# Editing a nanobody against a Citrobacter transcriptional regulator

How does a binder cover a surface where acidic groups sit among greasy side chains? Burying hydrocarbon is favorable, but taking water away from a carboxylate is costly unless something replaces its hydrogen bonds. A largely helical site on our target, a helix-turn-helix transcriptional regulator from Citrobacter, poses this problem. Every complex here is a computed model, and every binding outcome is a prediction drawn from it.

Target sequence: MAVTVLTNNSYLRIGIKELMRNSNLMDDVIVLDLDSFNSLYELIGELEVLRLPKNKRLTYVGSKSIIFRLMDKLNPIPVSESLLRIKNDISAIKLSTFKELKEMVNQYHQLSLLTVRERQCLHALCQEENILRSAKLTNMTEKTFYTMVRNVTSKLNLQGLLQLRVFLSKEF

Starting nanobody (VHH): QVQLQESGGGLVQAGGSLRLSCAASGSTDGILAMGWYRQAPGKQREFVAISGRFAINYAGSVKGRFTISRDNAKNTVYLQMNSLEPEDTAVYYCNVVIRFQHYWGQGTQVTVSA

Predicted structure:
């Protein structure tokens, strides 16, 4: 009867439910507010609690969170847009399945987008807070180490070392 | 190691209420969900209720009568059981999910007399 909205923001929940009240998609869609989750790990856990029927489709809203950036391939909808635009986007964009979401999250958790050298850099970053010490652990020059870190942040759609360290702390 | 401390079980007449609690301690980082299962004599353990950070789900047989809640600061989950029926008689187990692994309490007996 009503669209499911996973959020800790009651105004957003009420707004989206009202916006979608007359939509033909109401019972088939779950809207996830990415700003309400601390990690991809937590996002998957919440969906497991709901015990979703396999025919449900997922869409995502949010703003400047690291999770929003990690979810880029699934076309998350910025909440800075008007409610009408959000409604149109939910109705028009490709909705994802829970299987597709789990596959994407697994790619992040397995670091499958990264080369062996890039994973070595991430391991060093986990061991040392100081970037110069991290570089020494890998036996790379500082220039090479910075290049690897930049390549990793680009591959993960993150805005630099600070976001990378938050990603590492939340997901590993 | 996570440790689970359950309390609140007992004997109650049909139509009565009980409130179960379960506190998690030890290695509690990364709790995905906390909830309750139950097992009646001679039967399989069955789902009762579970709470993630925001989402809640109930078994159909308890929906409307039981209410799950959490105190995240204390890593404690509660089950308020109202309108108890003799068919609710079972050992109730606390369930905590960490890294998709399930951890179980020792169980607390709930007995509902006619």
């Amino acid at each position: 009867m009503a669209v499911t909205v996973l959020t800790n923001n009651s105004y957003l929940r009420i707004g989206i439910k009202e916006l979608m009240r007359n939509s033909n998609l109401m019972d088939d869609v779950i809207v996830l507010d990415l700003d309400s989750f601390n990690s991809l790990y937590e996002l998957i856990g919440e969906l497991e609690v709901l015990r979703l029927p396999k025919n449900k489709r997922l869409t995502y809203v949010g703003s400047k969170s690291i999770i929003f950036r990690l979810m880029d391939k699934l076309n998350p909808i910025p909440v800075s847009e008007s409610l009408l635009r959000i409604k149109n986007d939910i109705s028009a964009i490709k909705l994802s399945t829970f299987k597709e979401l789990k596959e994407m999250v697994n790619q992040y958790h397995q670091l499958s987008l990264l080369t062996v050298r890039e994973r070595q850099c991430l391991h060093a970053l986990c061991q040392e807070e100081n970037i110069l010490r991290s570089a020494k652990l890998t036996n790379m020059t500082e220039k090479t180490f910075y290049t690897m870190v930049r390549n990793v942040t680009s591959k993960l759609n993150l805005q630099g070392l600070l976001q990378l360290r938050v990603f590492l702390s939340k997901e590993f | 190691q996570v440790q689970l401390q359950e309390s609140g079980g007992g004997l109650v007449q049909a139509g009565g209420s009980l409130r179960l609690s379960c506190a998690a301690s030890g290695s509690t980082d990364g709790i995905l969900a906390m909830g309750w299962y139950r097992q009646a004599p001679g039967k399989q353990r069955e789902f009762v209720a579970i709470s993630g950070r925001f989402a809640i789900n109930y078994a159909g047989s308890v929906k409307g009568r039981f209410t799950i809640s959490r105190d995240n600061a204390k890593n404690t989950v509660y089950l308020q059981m109202n309108s108890l029926e003799p068919e609710d008689t079972a050992v109730y187990y606390c369930n905590v999910v960490i890294r998709f692994q399930h951890y179980w309490g020792q169980g607390t007996q709930v007995t509902v007399s006619a």

Numbering runs sequentially along each chain, without an antibody scheme. Initially, the binder's CDR2 loop lies against target E46 and V49, CDR1 and CDR3 meet target Y41, and framework F47 rests on target R51. Each step edits the working design, the best binder so far.

## Step 1: F54L and A55G

In CDR2, F54 contacts target N8, S36, F37 and E46, while A55 touches target V49 and L50. With both edits in place, predicted binding falls, and neither is kept. Leucine adds target L6 and T7, but glycine retains only the backbone hydrogen bond to target E46. Lost packing and greater flexibility at 55 may be responsible.

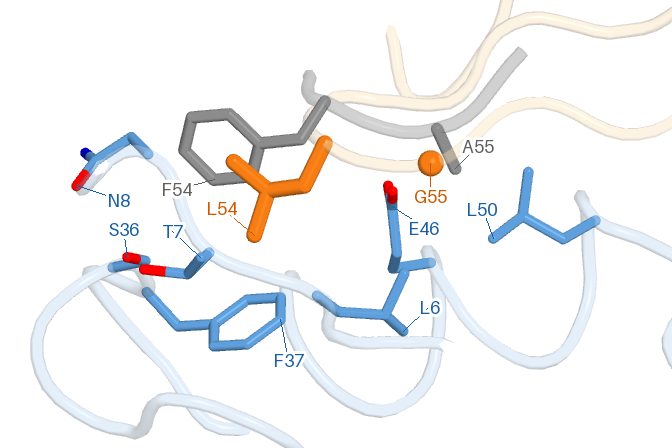
F54L and A55G near target N8, F37, E46 and L50, with old side chains gray, new ones orange and target residues blue. In every panel, a dashed line is a polar contact in that particular model; the text follows the consensus of the predictions, so the two can differ.

## Step 2: F54S and I98V

F54 lies against the patch around target F37, and CDR3's I98 grazes target Y41. Predicted binding goes down for this pair, so the working design stands. Serine hydrogen-bonds to target E46 but gives up the ring's packing, while valine changes little. The polar bond probably cannot repay the lost nonpolar contact.

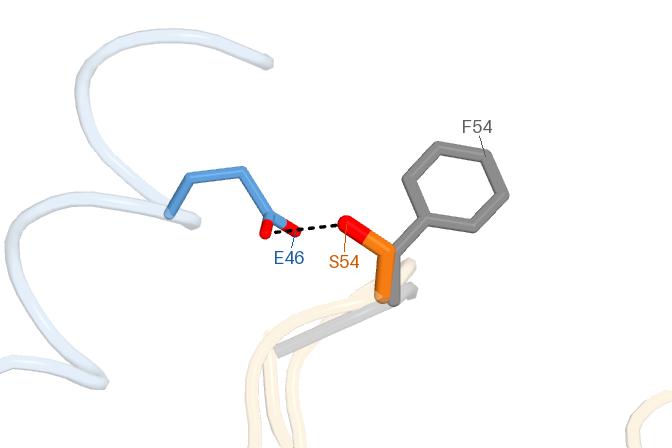
F54S beside target E46, with the old binder laid onto the new pose.

## Step 3: N57D

CDR2's N57 hydrogen-bonds to the backbone of target V49. Next to the working design, this variant is predicted to bind far worse and is dropped. No reliable pose emerges. A plausible reason is that asparagine can donate a hydrogen bond to a backbone carbonyl, whereas the similarly shaped, negatively charged aspartate cannot.

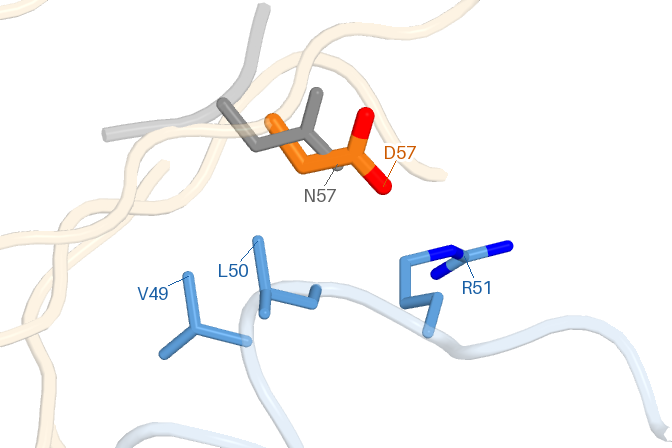
N57D near target V49, L50 and R51.

## Step 4: R53L

CDR2's R53 lies against target E42 and forms a salt bridge with it. The thing to know about R53L is that it strengthens the predicted interaction, so it joins the working design. Leucine touches target F37 and E42 and keeps the backbone bond to target E46. Nonpolar packing may be worth more here than an ion pair that must compete with water.

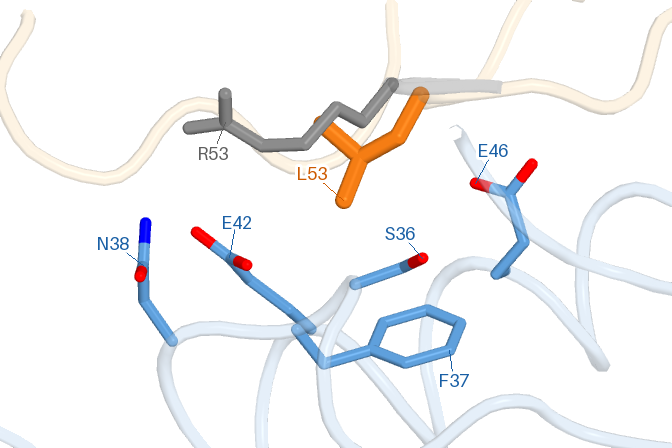
R53L among target F37, E42 and E46.

## Step 5: G52D

CDR2's G52 makes only glancing contact with target E46 and V49. The edit is a large predicted regression and is set aside. The model cannot place this binder with confidence. Aspartate probably crowds a tight space while bringing negative charge close to target E46.

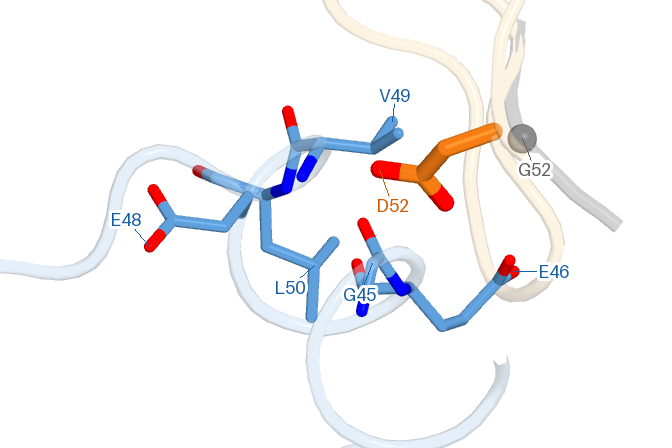
G52D near target E46 and V49, with the variant laid onto the earlier design's pose.

## Step 6: G52P and N57T

G52 sits by target E46, and N57 now bonds to the backbone of target V49 and L50. With these edits in place, predicted binding falls sharply, and both are discarded. The pose is uncertain. Proline could distort the loop, or threonine could fail to reach the target backbone.

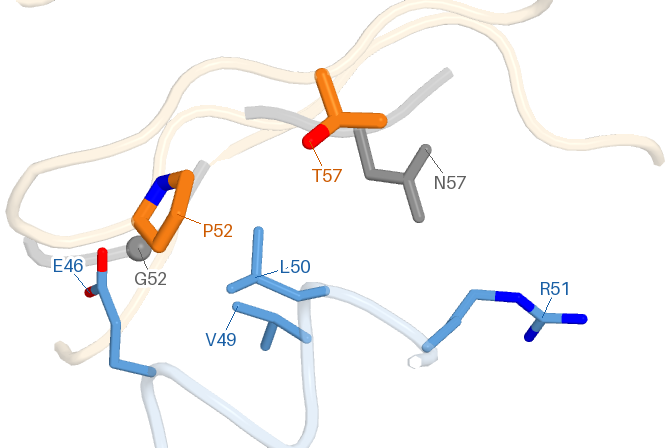
G52P and N57T near target E46, V49 and L50.

## Step 7: F54L and F100N

F54 covers target T7, N8, S36, F37 and E46, and CDR3's F100 touches target Y41 and I44. Here predicted binding goes up, and both edits carry forward. L54 gains target L6 and loses S36, while N100 finds no consistent partner in this model. Neither edit is isolated, but leucine's presence in an improved design points suspicion at A55G in step 1.

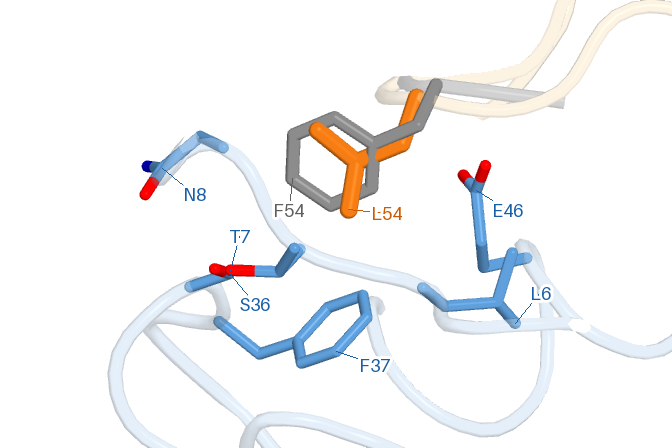
F54L against target L6, T7, N8 and F37.

## Step 8: A55Y and N57Y

A55 touches target L50, and N57 holds the backbone of target V49 and L50. Compared with the working design, the variant is expected to bind far worse, so it is dropped. It has no dependable pose. Two large rings probably cannot fit where the chains approach so closely.

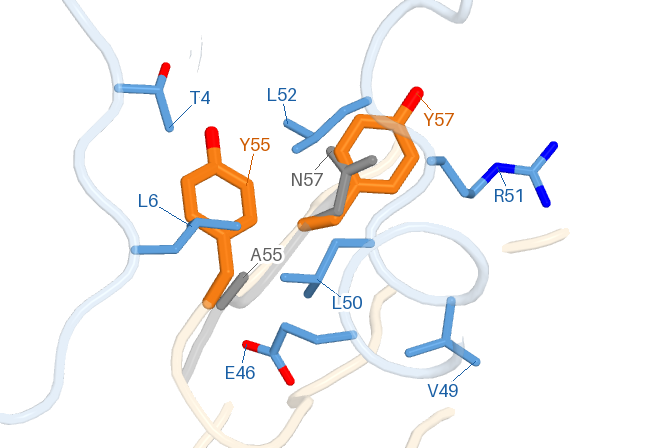
A55Y and N57Y near target E46, V49, L50 and R51.

## Step 9: I50M and G52A

CDR2's I50 rests on target V49, which G52 only brushes. This pair leaves the predicted interaction about the same and is not adopted. Methionine keeps the V49 contact and alanine reaches target L50, but binder N57 loses a backbone bond. Gains and losses may cancel, and position 52 appears to have room for a methyl group.

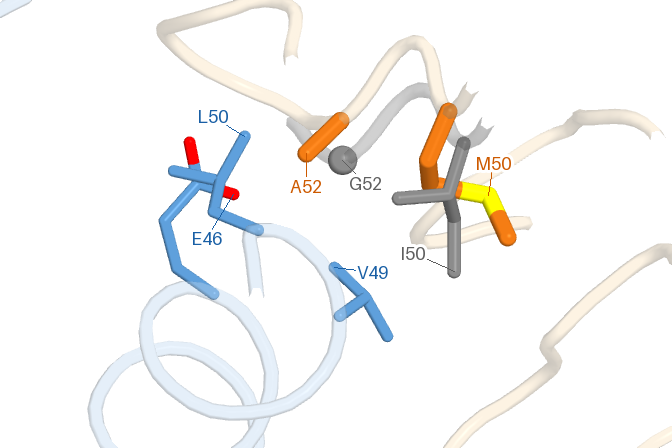
I50M and G52A beside target E46, V49 and L50.

## Step 10: L32R and I50Q

CDR1's L32 contacts target Y41 and E42, while I50 contacts target V49. The prediction is essentially no change, and the working design stays. Arginine adds a salt bridge to target E48 and a bond to the backbone of target Y41, and glutamine bonds to target R51. These gains may only repay the cost of shedding water.

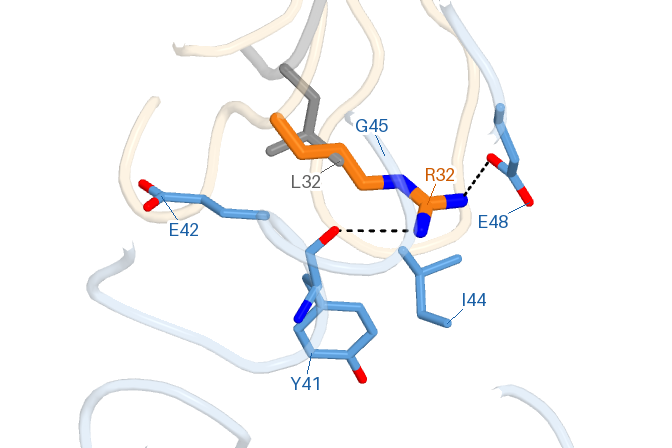
L32R near target Y41, E42, G45 and E48.

## Step 11: L32N and L54P

L32 leans on target Y41 and E42, and L54 covers the patch around target N8 while its backbone bonds to target E46. With both replaced, predicted binding falls steeply, and neither edit is kept. No trustworthy pose results. Proline lacks a backbone NH and may break the E46 bond, although asparagine could also cost packing.

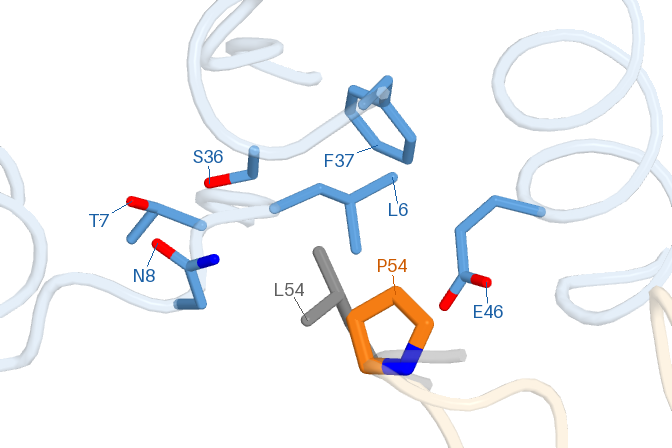
L54P near target N8, F37 and E46, with the variant laid onto the earlier design's pose.

## Step 12: L53K and A55G

L53 touches target E42, and A55 touches target L50. Predicted binding goes far down, so the pair is rejected. Lysine forms a salt bridge with E42, while glycine loses L50 and binder L32 loses its packing. The result fits steps 1 and 4, suggesting that both a cation at 53 and glycine at 55 may be unfavorable.

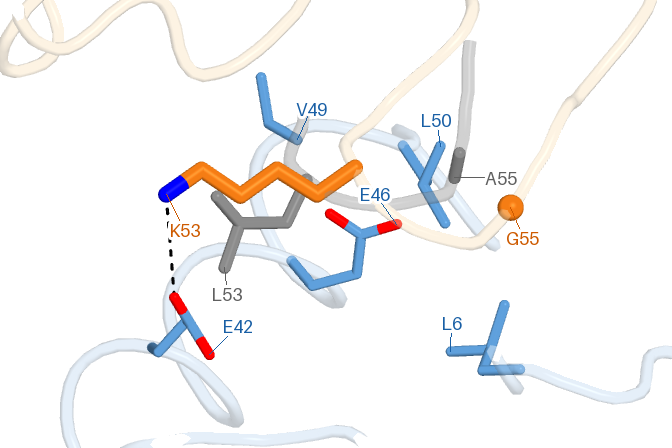
L53K and A55G near target E42, E46 and L50.

## Step 13: L53I and I56P

L53 lies on target E42, while I56, also in CDR2, scarcely reaches target V49. Next to the working design, this variant is predicted to bind far worse and is dropped. Isoleucine keeps leucine's contacts and adds target F37, and proline skims target L50. The contacts do not explain so large a loss, though proline may strain the loop.

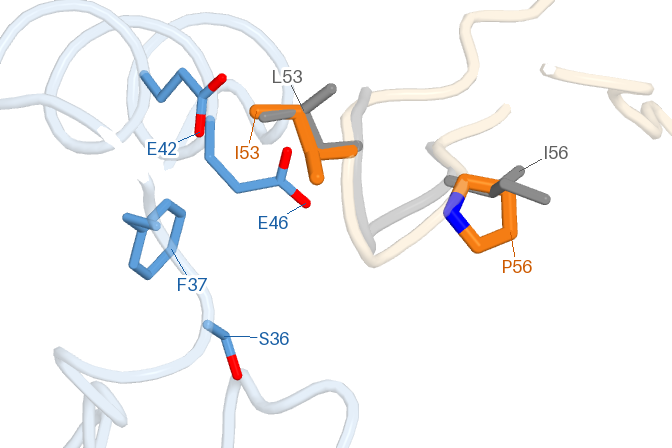
L53I and I56P with target F37, E42 and E46.

## Step 14: A33H and G52N

CDR1's A33 and CDR2's G52 both lightly touch target V49. These edits greatly weaken the predicted interaction and are not retained. With the pose unresolved, we can only infer that the larger side chains crowd the interface. A residue with few contacts need not have free space around it.

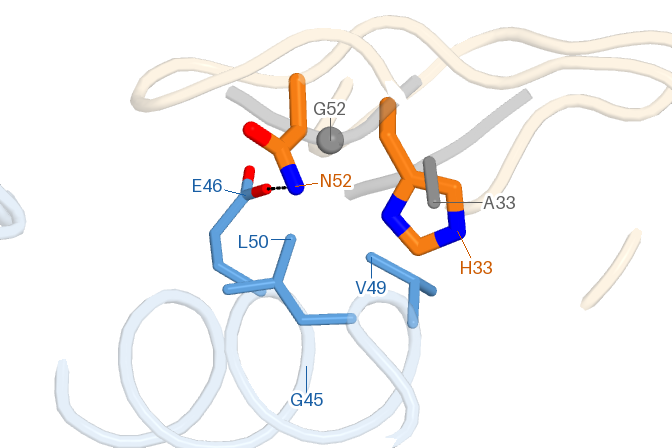
A33H and G52N near target G45, E46 and V49.

## Step 15: A33S and A55S

A33 grazes target V49, while A55 touches target L50 and bonds through its backbone to target E46. The result is a predicted improvement, and both serines enter the working design. S33 still hardly touches the target, whereas S55 trades the L50 contact for a side-chain hydrogen bond to E46. A compact donor plausibly suits that carboxylate, though neither edit is tested alone.

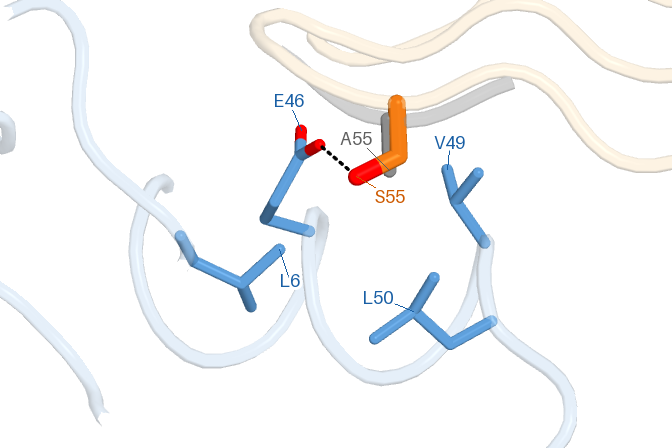
A55S beside target E46, V49 and L50.

## Step 16: S33R and G52I

S33 and G52 each sit at the edge of contact with target V49. With arginine and isoleucine in place, predicted binding falls a long way, and the working design holds. The model offers no convincing pose. As in step 14, bulk at these positions probably keeps the surfaces apart.

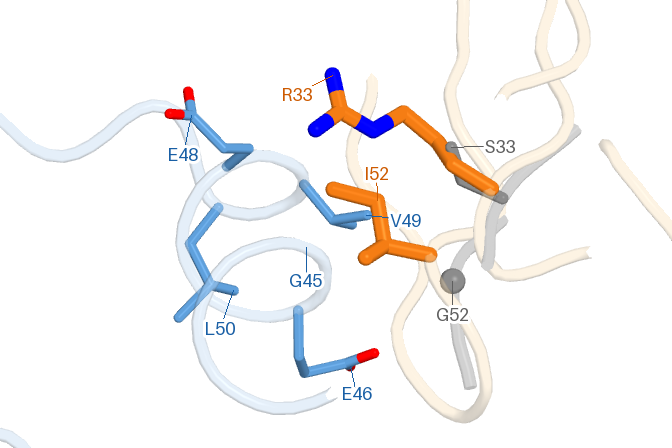
S33R and G52I near target E46, E48 and V49, with the variant laid onto the earlier design's pose.

## Step 17: S55N and N57G

S55 bonds to target E46, and N57 to the backbone of target V49 and L50. Predicted binding goes down sharply, and the pair is discarded. N55 preserves the E46 bonds and touches L50, but G57 makes no lasting contact. Losing the amide at 57 is the likelier cause, in line with step 3.

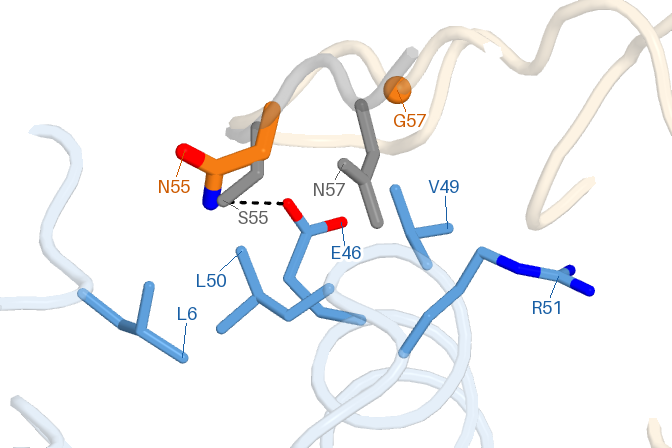
S55N and N57G near target E46, V49 and L50.

## Step 18: L54V and R99P

L54 contacts target L6, T7, N8, F37 and E46, and CDR3's R99 lies on target Y41 and F172. Beside the working design, the variant is predicted to bind about equally well and is not adopted. Valine loses F37 and proline loses F172. New contacts may compensate, as binder S55 meets target L50 and binder N100 hydrogen-bonds to target Y41.

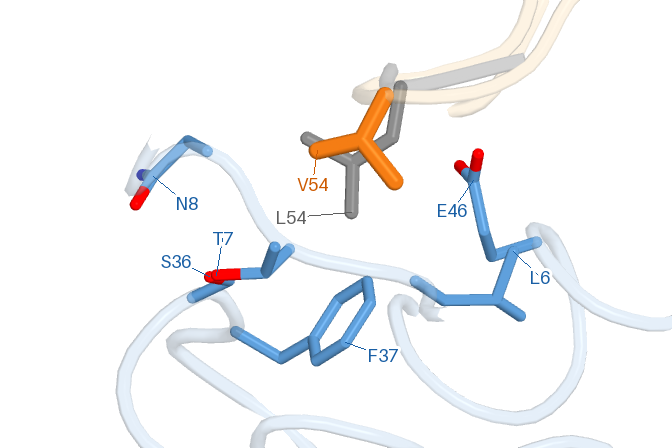
L54V among target L6, T7, N8 and F37.

## What this target wants from a binder

The best design comes from step 15 and carries A33S, R53L, F54L, A55S and F100N. It is predicted to bind far better than the start, with a confidently modeled interface.

Final sequence: QVQLQESGGGLVQAGGSLRLSCAASGSTDGILSMGWYRQAPGKQREFVAISGLLSINYAGSVKGRFTISRDNAKNTVYLQMNSLEPEDTAVYYCNVVIRNQHYWGQGTQVTVSA

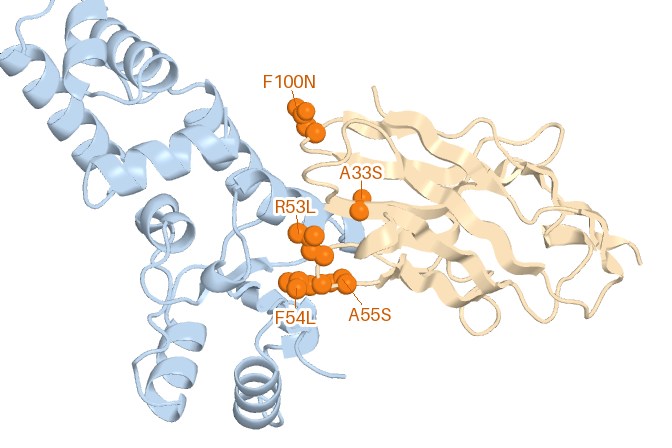
The whole final complex, with the target pale blue, the binder pale orange and side chains that differ from the start as orange spheres.

The predictions favor an interface carried by CDR2, with the backbone of binder positions 53 to 55 hydrogen-bonded to target E46. They favor leucine over arginine at 53, the only gain traced to a single edit. At 54 they suggest a nonpolar side chain such as leucine or valine, at 55 a small donor such as serine, and at 57 an asparagine to hold the target backbone. Position 52 appears to need glycine or, at most, alanine.

Around this core, binder L32, R99 and, in the final model, N100 cover target Y41, while binder I50 and F47 meet target V49 and R51, respectively. Positions 32, 50, 99 and 100 seem more tolerant of change, although extra polar contacts from 32 and 50 bring no net predicted gain.

The predictions argue most directly against aspartate at binder 52 or 57. Paired edits also caution against proline within CDR2, bulk at 33 and 52, glycine at 55, and other replacements for N57.